A binder for this site has to satisfy two kinds of chemistry in a small space. Nonpolar and aromatic side chains from a helix, nearby strands and loops offer surface to bury. Beside them lie backbone groups and charged residues, which are costly to take out of water unless they receive a polar partner in return.

The target is a DUF3081 domain-containing protein from Gammaproteobacteria: MEHKVDIQMVLSAFQKIRDNGQQTEEGFELQGVEAISSMDGYSIVMKDGHATLYLNFHNTFQFDSDTQDHAEALLHQIEEIDRNF

The starting design is an 80-residue minibinder: GLAAYRRDLAAMERAVDEAGGDNPDFERFFPEAKRYIQELIRNANTPEIRKELRITAMWLRIQVRAYEGRVEEAKRRAAQ

The predicted pose of the binder on its target:
Amino acid sequence: MEHKVDIQMVLSAFQKIRDNGQQTEEGFELQGVEAISSMDGYSIVMKDGHATLYLNFHNTFQFDSDTQDHAEALLHQIEEIDRNF
Amino acid sequence: GLAAYRRDLAAMERAVDEAGGDNPDFERFFPEAKRYIQELIRNANTPEIRKELRITAMWLRIQVRAYEGRVEEAKRRAAQ
């Protein structure tokens, strides 16, 4: 059973990565999570080396990962960033 | 409350105008987001709609700042 994603927390973490992270070619990276805003404005992408979270404007989300453990680890790190910064 | 969201939307409109507003991809997104926020404001009579408004405003701020950054980068490249 997949976990419910707290969209407000993810967006808060996104802003913290942008504000506190290092610039990359596509966005910003902090604590192992890269945050990227799509060119068209309809989605954001948050990823580590193992999983990718896509978040869409109308509050839908999708993970791309080989295992659920990888998706959960990415989400946990996003929550940690939101808590600590 | 609701007045803060209206001020946020107005500030975002100004930021898009100042950044040059030429990106066809963002031009499609911003009108839709603006219309959606205005609809949420008109109907903000429950905690659920007010939460949706907060999330949507956060989203719009993120995308406006990303757009501003892309416009600034394009200006730097054109000046070289």

Every structure and change in binding described here is a computational prediction, and none comes from experiment.

The binder engages through its second and third helices. From helix 2, F29, E32, A33 and Y36 gather around the target's Y42 and F57. From helix 3, W59 sits among the target's L11, I44, L55 and F57, I62 lies against the target helix bearing F14, and Q63 hydrogen-bonds to target backbone. Each step edits the working design, the best so far, and is judged against it.

The first step, F29L+R54E+M58L+A66L, is predicted to diminish binding sharply. Of the target's G41, Y42 and F57, the binder's L29 keeps only Y42, while L58 keeps target L11 but gives up Q8 and S12. Binder L66 reaches target R18 and S37, and E54 remains marginal. The unedited W59 also loses part of its pocket, suggesting a shifted fit that cannot be assigned to one edit.

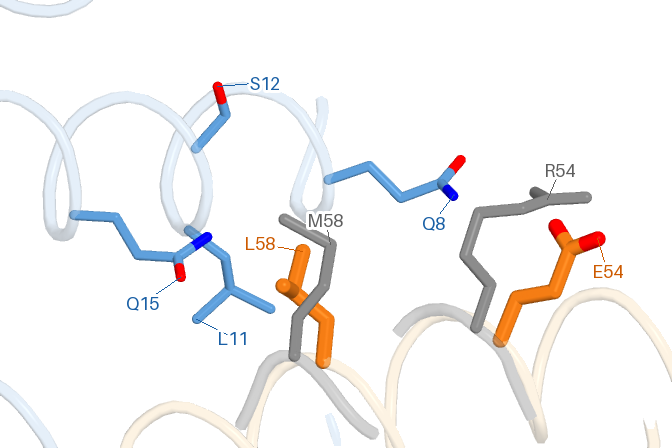
M58L and R54E near target Q8, L11, S12 and Q15, with old side chains gray, new ones orange and target residues blue. Here and below, any dashes link polar atoms that lie close in one sampled model; a bond that most other predictions lack is treated as absent in the text.

F29K+I62H+Q63D+R70E gives a much poorer predicted binder, for which no reliable pose emerges. Binder F29 and I62 had covered nonpolar surface, Q63 had bonded to the backbone of target G41 and S43, and R70 had rested on target M39. Putting charged or polar groups on the first two sites and acids on the others plausibly creates several mismatches at once.

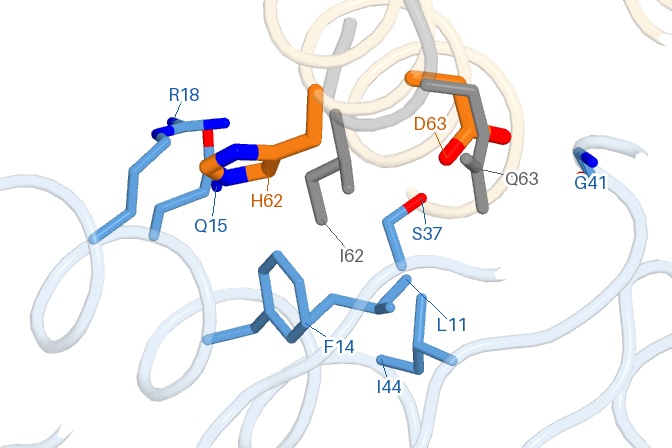
I62H and Q63D, laid onto the earlier pose, near target L11, F14, G41 and I44.

With W59Q+I62T, predicted binding is essentially unchanged. Binder Q59 retains only target L11 and F57 from the tryptophan's packing, and its hydrogen bond goes to the backbone of N56 in place of G41. Binder T62 holds only target F14. New contacts elsewhere, including binder F26 on target G41 and binder T56 with target N59, may make up the difference. The starting design stays in place.

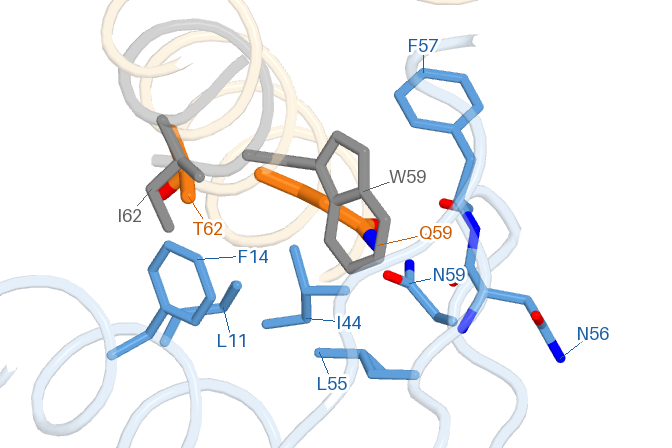
W59Q and I62T among target L11, F14, N56 and F57.

D25E+E32L is predicted to diminish binding. The binder's E32 both lay against target Y42 and hydrogen-bonded to it, whereas leucine, which cannot form that bond, finds no lasting contact. The longer E25 only grazes target D40, on which the aspartate had rested. Losing the tyrosine's partner is a likely cause, though the edits are not separated.

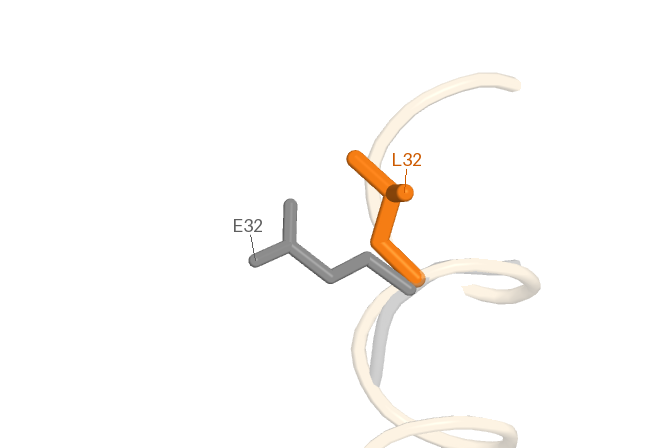
E32L, with the old binder laid onto the new pose and no target residue close enough to draw.

F29Y+R65W makes a poorer predicted binder. The binder's Y29 has a backbone hydrogen bond with target Y42 but lacks the phenylalanine's packing on G41, Y42 and F57. On helix 3, W65 covers target F14, Q15 and R18, removing a close approach of like charges along with the salt bridge to target D19. The new aromatic contact apparently fails to repay these losses.

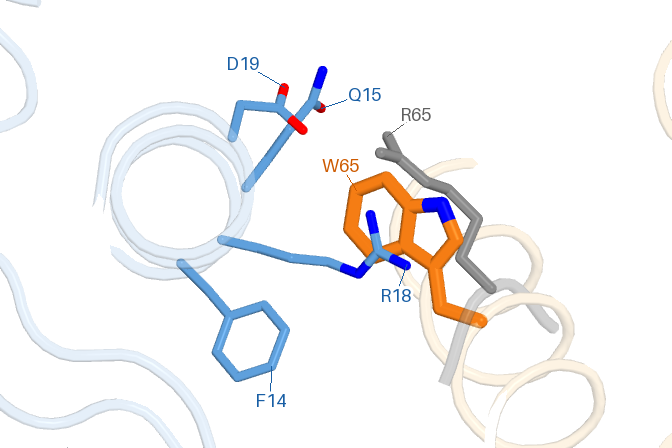
R65W beside target F14, Q15, R18 and D19.

R54N+I62D is predicted to diminish binding severely, and the complex cannot be placed with confidence. Binder R54 had hardly met target Q8, but I62 had been seated against target L11, F14 and Q15. The aspartate is therefore the stronger suspect, since a carboxylate there would shed water with little to compensate it.

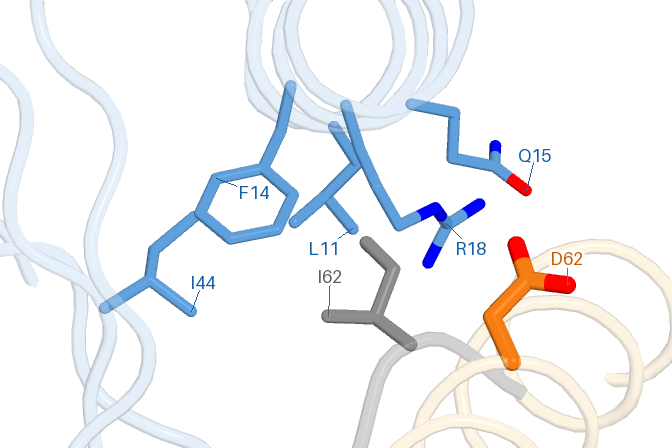
I62D, laid onto the earlier pose, facing target L11, F14 and Q15.

I62V+R70M is predicted to boost binding and becomes the working design. The binder's V62 stays on target F14 and Q15 while releasing L11, and M70 lies on target M39 as the arginine did. Binder Y36 adds contact with target H58, and R65 gains a backbone hydrogen bond with target R18. A smaller nonpolar branch at 62 may let the helices settle better, although the methionine could also contribute.

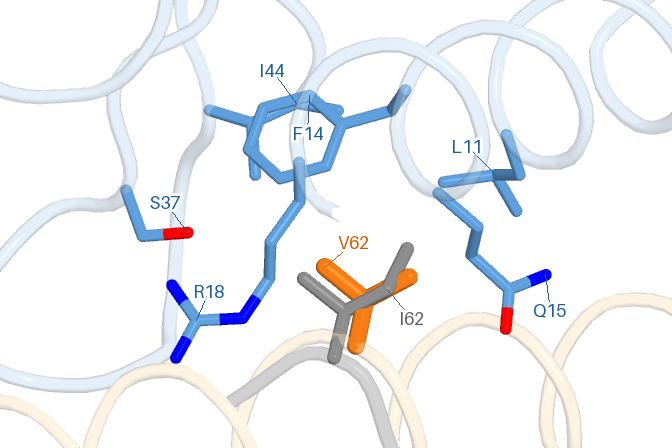
I62V beside target L11, F14, Q15 and I44.

F26I+E32D yields a far poorer predicted binder. Binder F26, which in the working design covers target G41, becomes an isoleucine with no consistent contact. D32 keeps its charge but loses target Y42, probably because it is one methylene too short. The hydrogen bonds from binder N23 to target M39 and from binder R65 to target R18 also disappear.

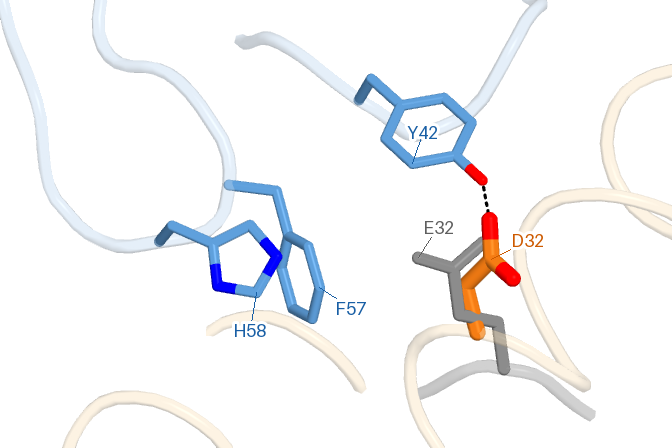
E32D near target Y42, F57 and H58.

W59F+G69S produces a better predicted binder, and both edits are carried forward. Binder F59 preserves the tryptophan's packing on target L11, Y42, S43, I44, L55, N56 and F57, giving up the hydrogen bond to the G41 backbone. The smaller ring thus seems sufficient for this pocket. Binder S69 hydrogen-bonds to target R18, which glycine only brushed, while binder I55 reaches target I7 and binder T56 bonds to target N59. Either edit may account for the gain.

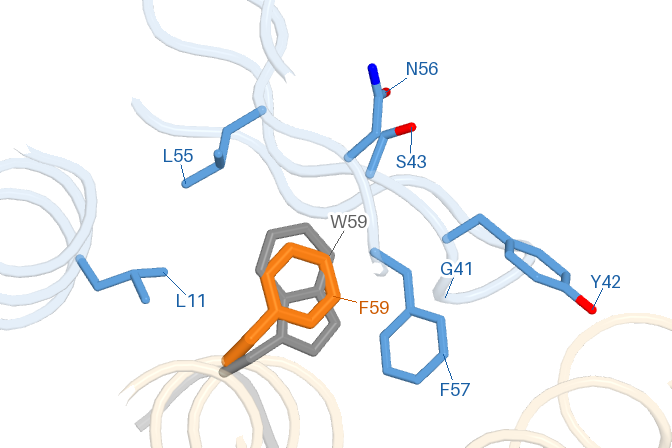
W59F among target L11, G41, Y42, L55 and F57.

A33V+T56S is predicted to diminish binding greatly. Both binder positions border target F57. V33 still touches the ring, but S56 scarcely does, and it lacks the threonine's hydrogen bond to target N59. Adding bulk on one side of F57 while removing a methyl group on the other may spoil a close fit.

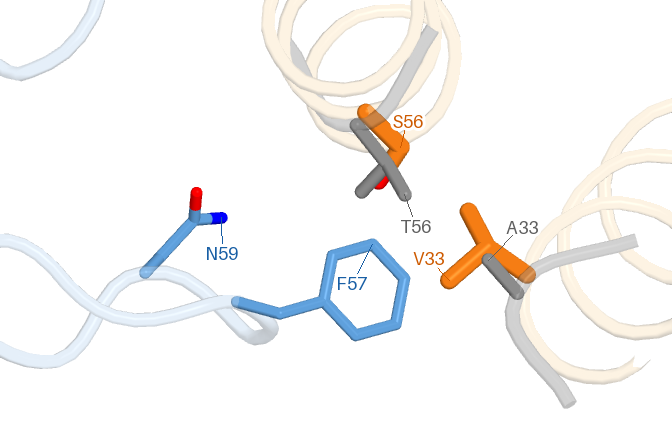
T56S and A33V around target F57 and N59.

After R65W+S69M, the design is a much poorer predicted binder. The binder's W65 lies on target R18 and F28, and M69 also reaches F28. In exchange, both positions lose their hydrogen bonds with target R18, and the salt bridge to target D19 goes. As with the earlier tryptophan at 65, extra nonpolar bulk appears a poor substitute at this charged edge.

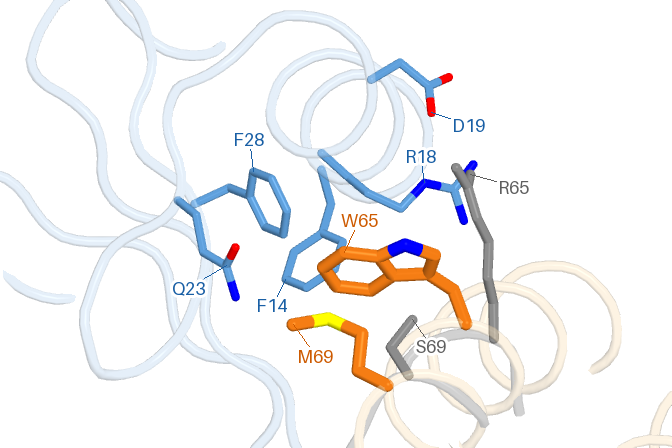
R65W and S69M near target R18, D19 and F28.

P31R+M58L+S69R+M70R is predicted to boost binding, making it the new working design. The restored binder R70 still rests on target M39 and now donates hydrogen bonds to the backbone of S37 and S38. Binder R69 leaves target R18 for F28, and L58 narrows its contact to target L11. Binder R31 has no steady target contact, though replacing proline might stabilize helix 2.

Meanwhile, binder T56 comes off target F57, and binder R65 loses both its salt bridge to target D19 and its charge conflict with R18. Neither that packing nor that salt bridge seems indispensable. M58L also appeared in the first step, so its own effect remains unknown.

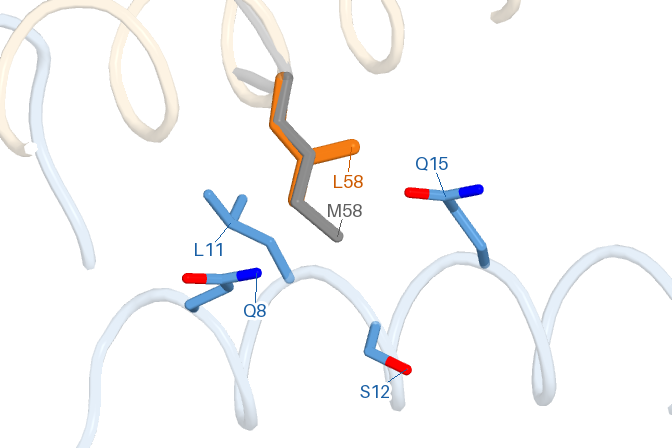
M58L beside target Q8, L11, S12 and Q15.

Y36F+R69P is predicted to diminish binding. Binder F36 keeps the tyrosine's contacts with target F57 and H58, whereas P69 lets go of target F28. Proline also lacks the backbone NH that helps hold a helix together, making it the likelier cause. Binder R65 regains its backbone bond with target R18, along with the like-charge approach.

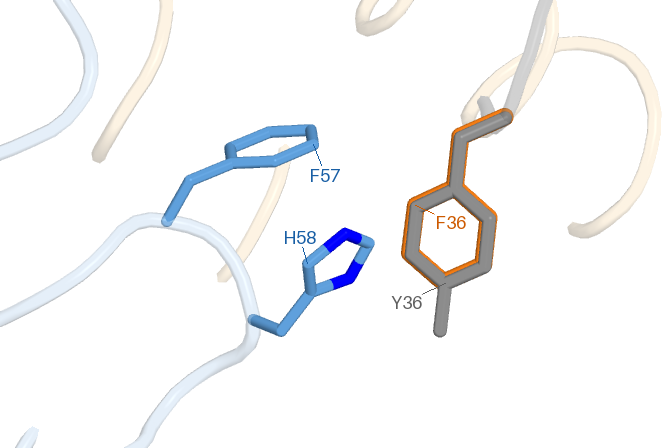
Y36F against target F57 and H58.

The E52R+Q63M variant is a far poorer predicted binder. In the working design, binder Q63 hydrogen-bonds to target S37 and the backbone of G41 and S43, and lies against G41 and I44. Methionine makes none of these bonds and turns to target M39. Binder F26 and F29 leave target G41, and binder N23 loses its bond to target M39. Since binder position 52 only skims target N59 before and after, the lost amide is the more persuasive explanation.

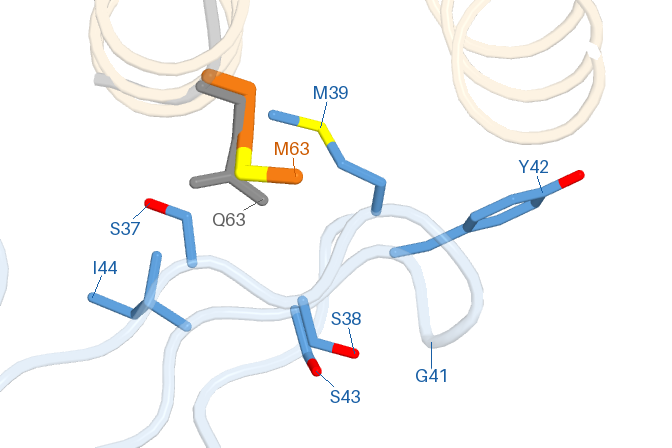
Q63M beside target S37, M39, G41, S43 and I44.

F26R+R69I is predicted to diminish binding. Binder R26 trades the ring's contact with target G41 for packing on M39 and hydrogen bonds to the S38 and M39 backbone. Binder R70, however, loses its own bond to target S38, so the arginines may be competing for one loop. Binder I69 shifts from target F28 to R18, and binder R65 again sits close to that positive charge.

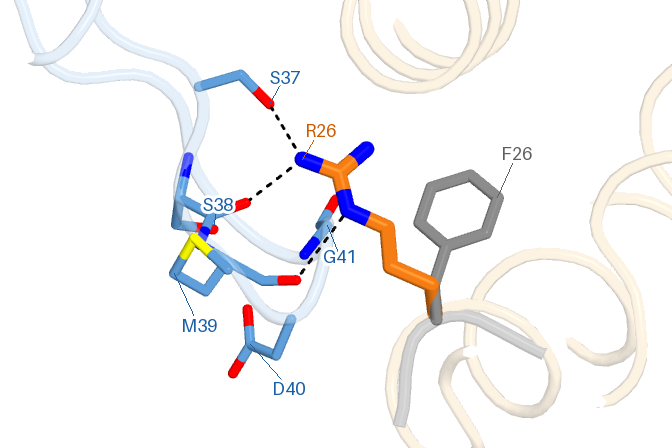
F26R along the target segment from S37 to G41.

F29L+I55Y+L58S+F59L leaves a much poorer predicted binder with no dependable pose. The edits remove the binder rings that met target Y42 and F57, shrink the side chain on target L11 to serine, and introduce a bulky ring where binder I55 fitted against target I7, Q8 and N59. So much nonpolar surface changes that no single cause can be identified.

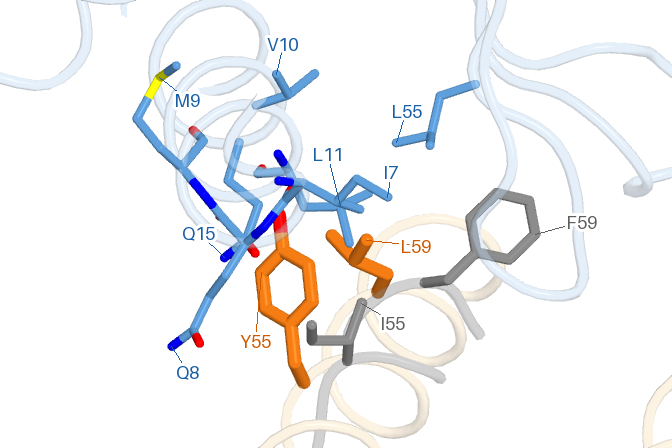
F59L and I55Y, laid onto the earlier pose, near target I7, Q8, L11 and L55.

F59W+Q63D is predicted to diminish binding drastically, and the modelled arrangement becomes uncertain. Tryptophan occupied binder position 59 in earlier working designs, which points toward the aspartate. It is shorter than glutamine and, when charged, cannot donate a hydrogen bond to the target's backbone carbonyls.

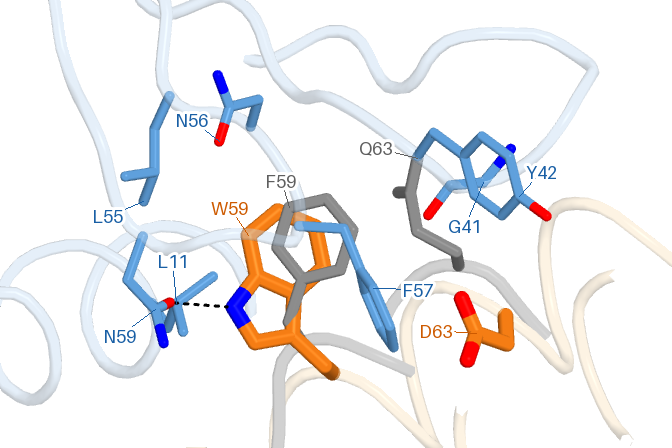
F59W and Q63D near target L11, G41, Y42 and F57.

F29Y+I55E is likewise a far poorer predicted binder, without a trustworthy pose. Tyrosine adds a hydroxyl where binder F29 nestled against target G41, Y42 and F57, and glutamate brings charge to the spot beside target I7. Both could carry a cost for burying polar atoms.

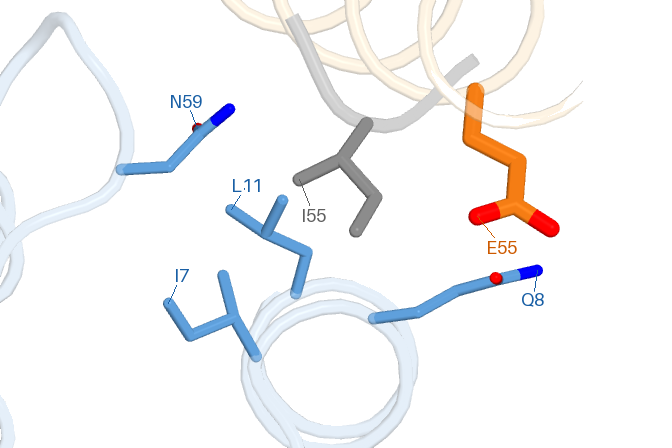
I55E, laid onto the earlier pose, near target I7, Q8, L11 and N59.

E32D+Q63Y is predicted to diminish binding steeply, and no convincing complex is found. Shortening binder E32 again threatens its bond to target Y42. A tyrosine at 63 is probably too large and rigid to reproduce the glutamine's bonds with target S37, G41 and S43.

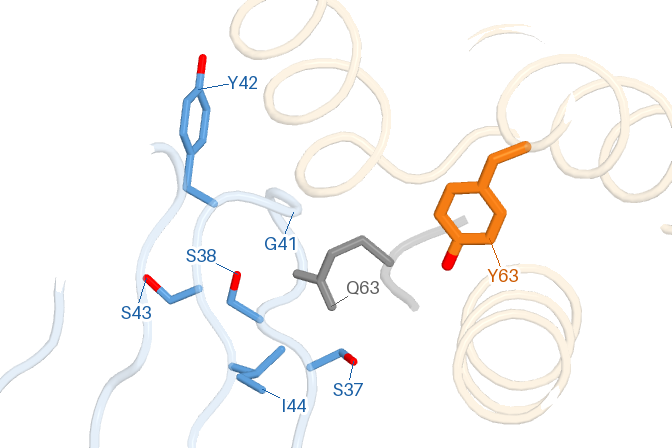
Q63Y, laid onto the earlier pose, beside target S37, G41, S43 and I44.

The best design overall is the one reached with P31R+M58L+S69R+M70R. It differs from the start by P31R+M58L+W59F+I62V+G69R and is a far better predicted binder, with a confidently modelled interface.

Its sequence is: GLAAYRRDLAAMERAVDEAGGDNPDFERFFREAKRYIQELIRNANTPEIRKELRITALFLRVQVRAYERRVEEAKRRAAQ

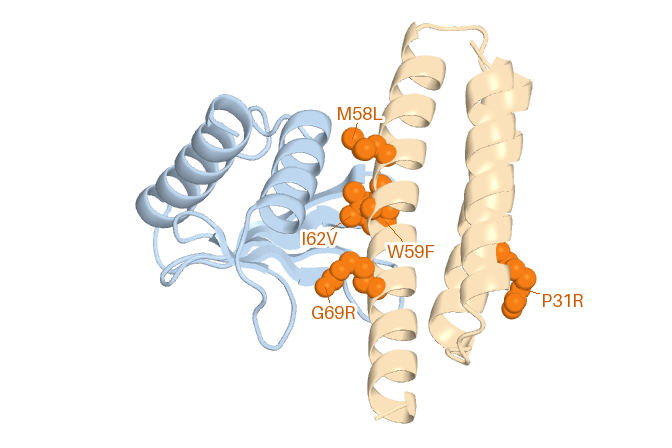
The whole final complex, with the target pale blue, the binder pale orange and side chains that differ from the start as orange spheres.

For this target, the predictions favor a compact nonpolar center with accurately placed hydrogen bonds around it, though the edits came in groups and each preference is an inference. On binder helix 3, phenylalanine at 59 suits the pocket formed by target L11, I44, L55 and F57, although tryptophan and even glutamine can be accommodated. Valine at 62 suits target F14, with I55 and L58 covering target I7 and L11. On helix 2, the favored residues are phenylalanine at 26 and 29 over target G41, and a small alanine at 33 and an aromatic ring at 36 beside target F57.

Among the binder's polar positions, the predictions favor glutamine at 63 for target S37 and the G41 and S43 backbone, glutamate at 32 for target Y42, and threonine at 56 for target N59. Arginines at 65, 69 and 70 serve the edge formed by target R18, F28 and M39, though 69 and 70 admit alternatives. Every replacement tried at binder positions 26, 29, 32 and 63 belongs to a poorer predicted binder. The predictions also argue against acids at 55 and 62, tryptophan at 65 and proline at 69.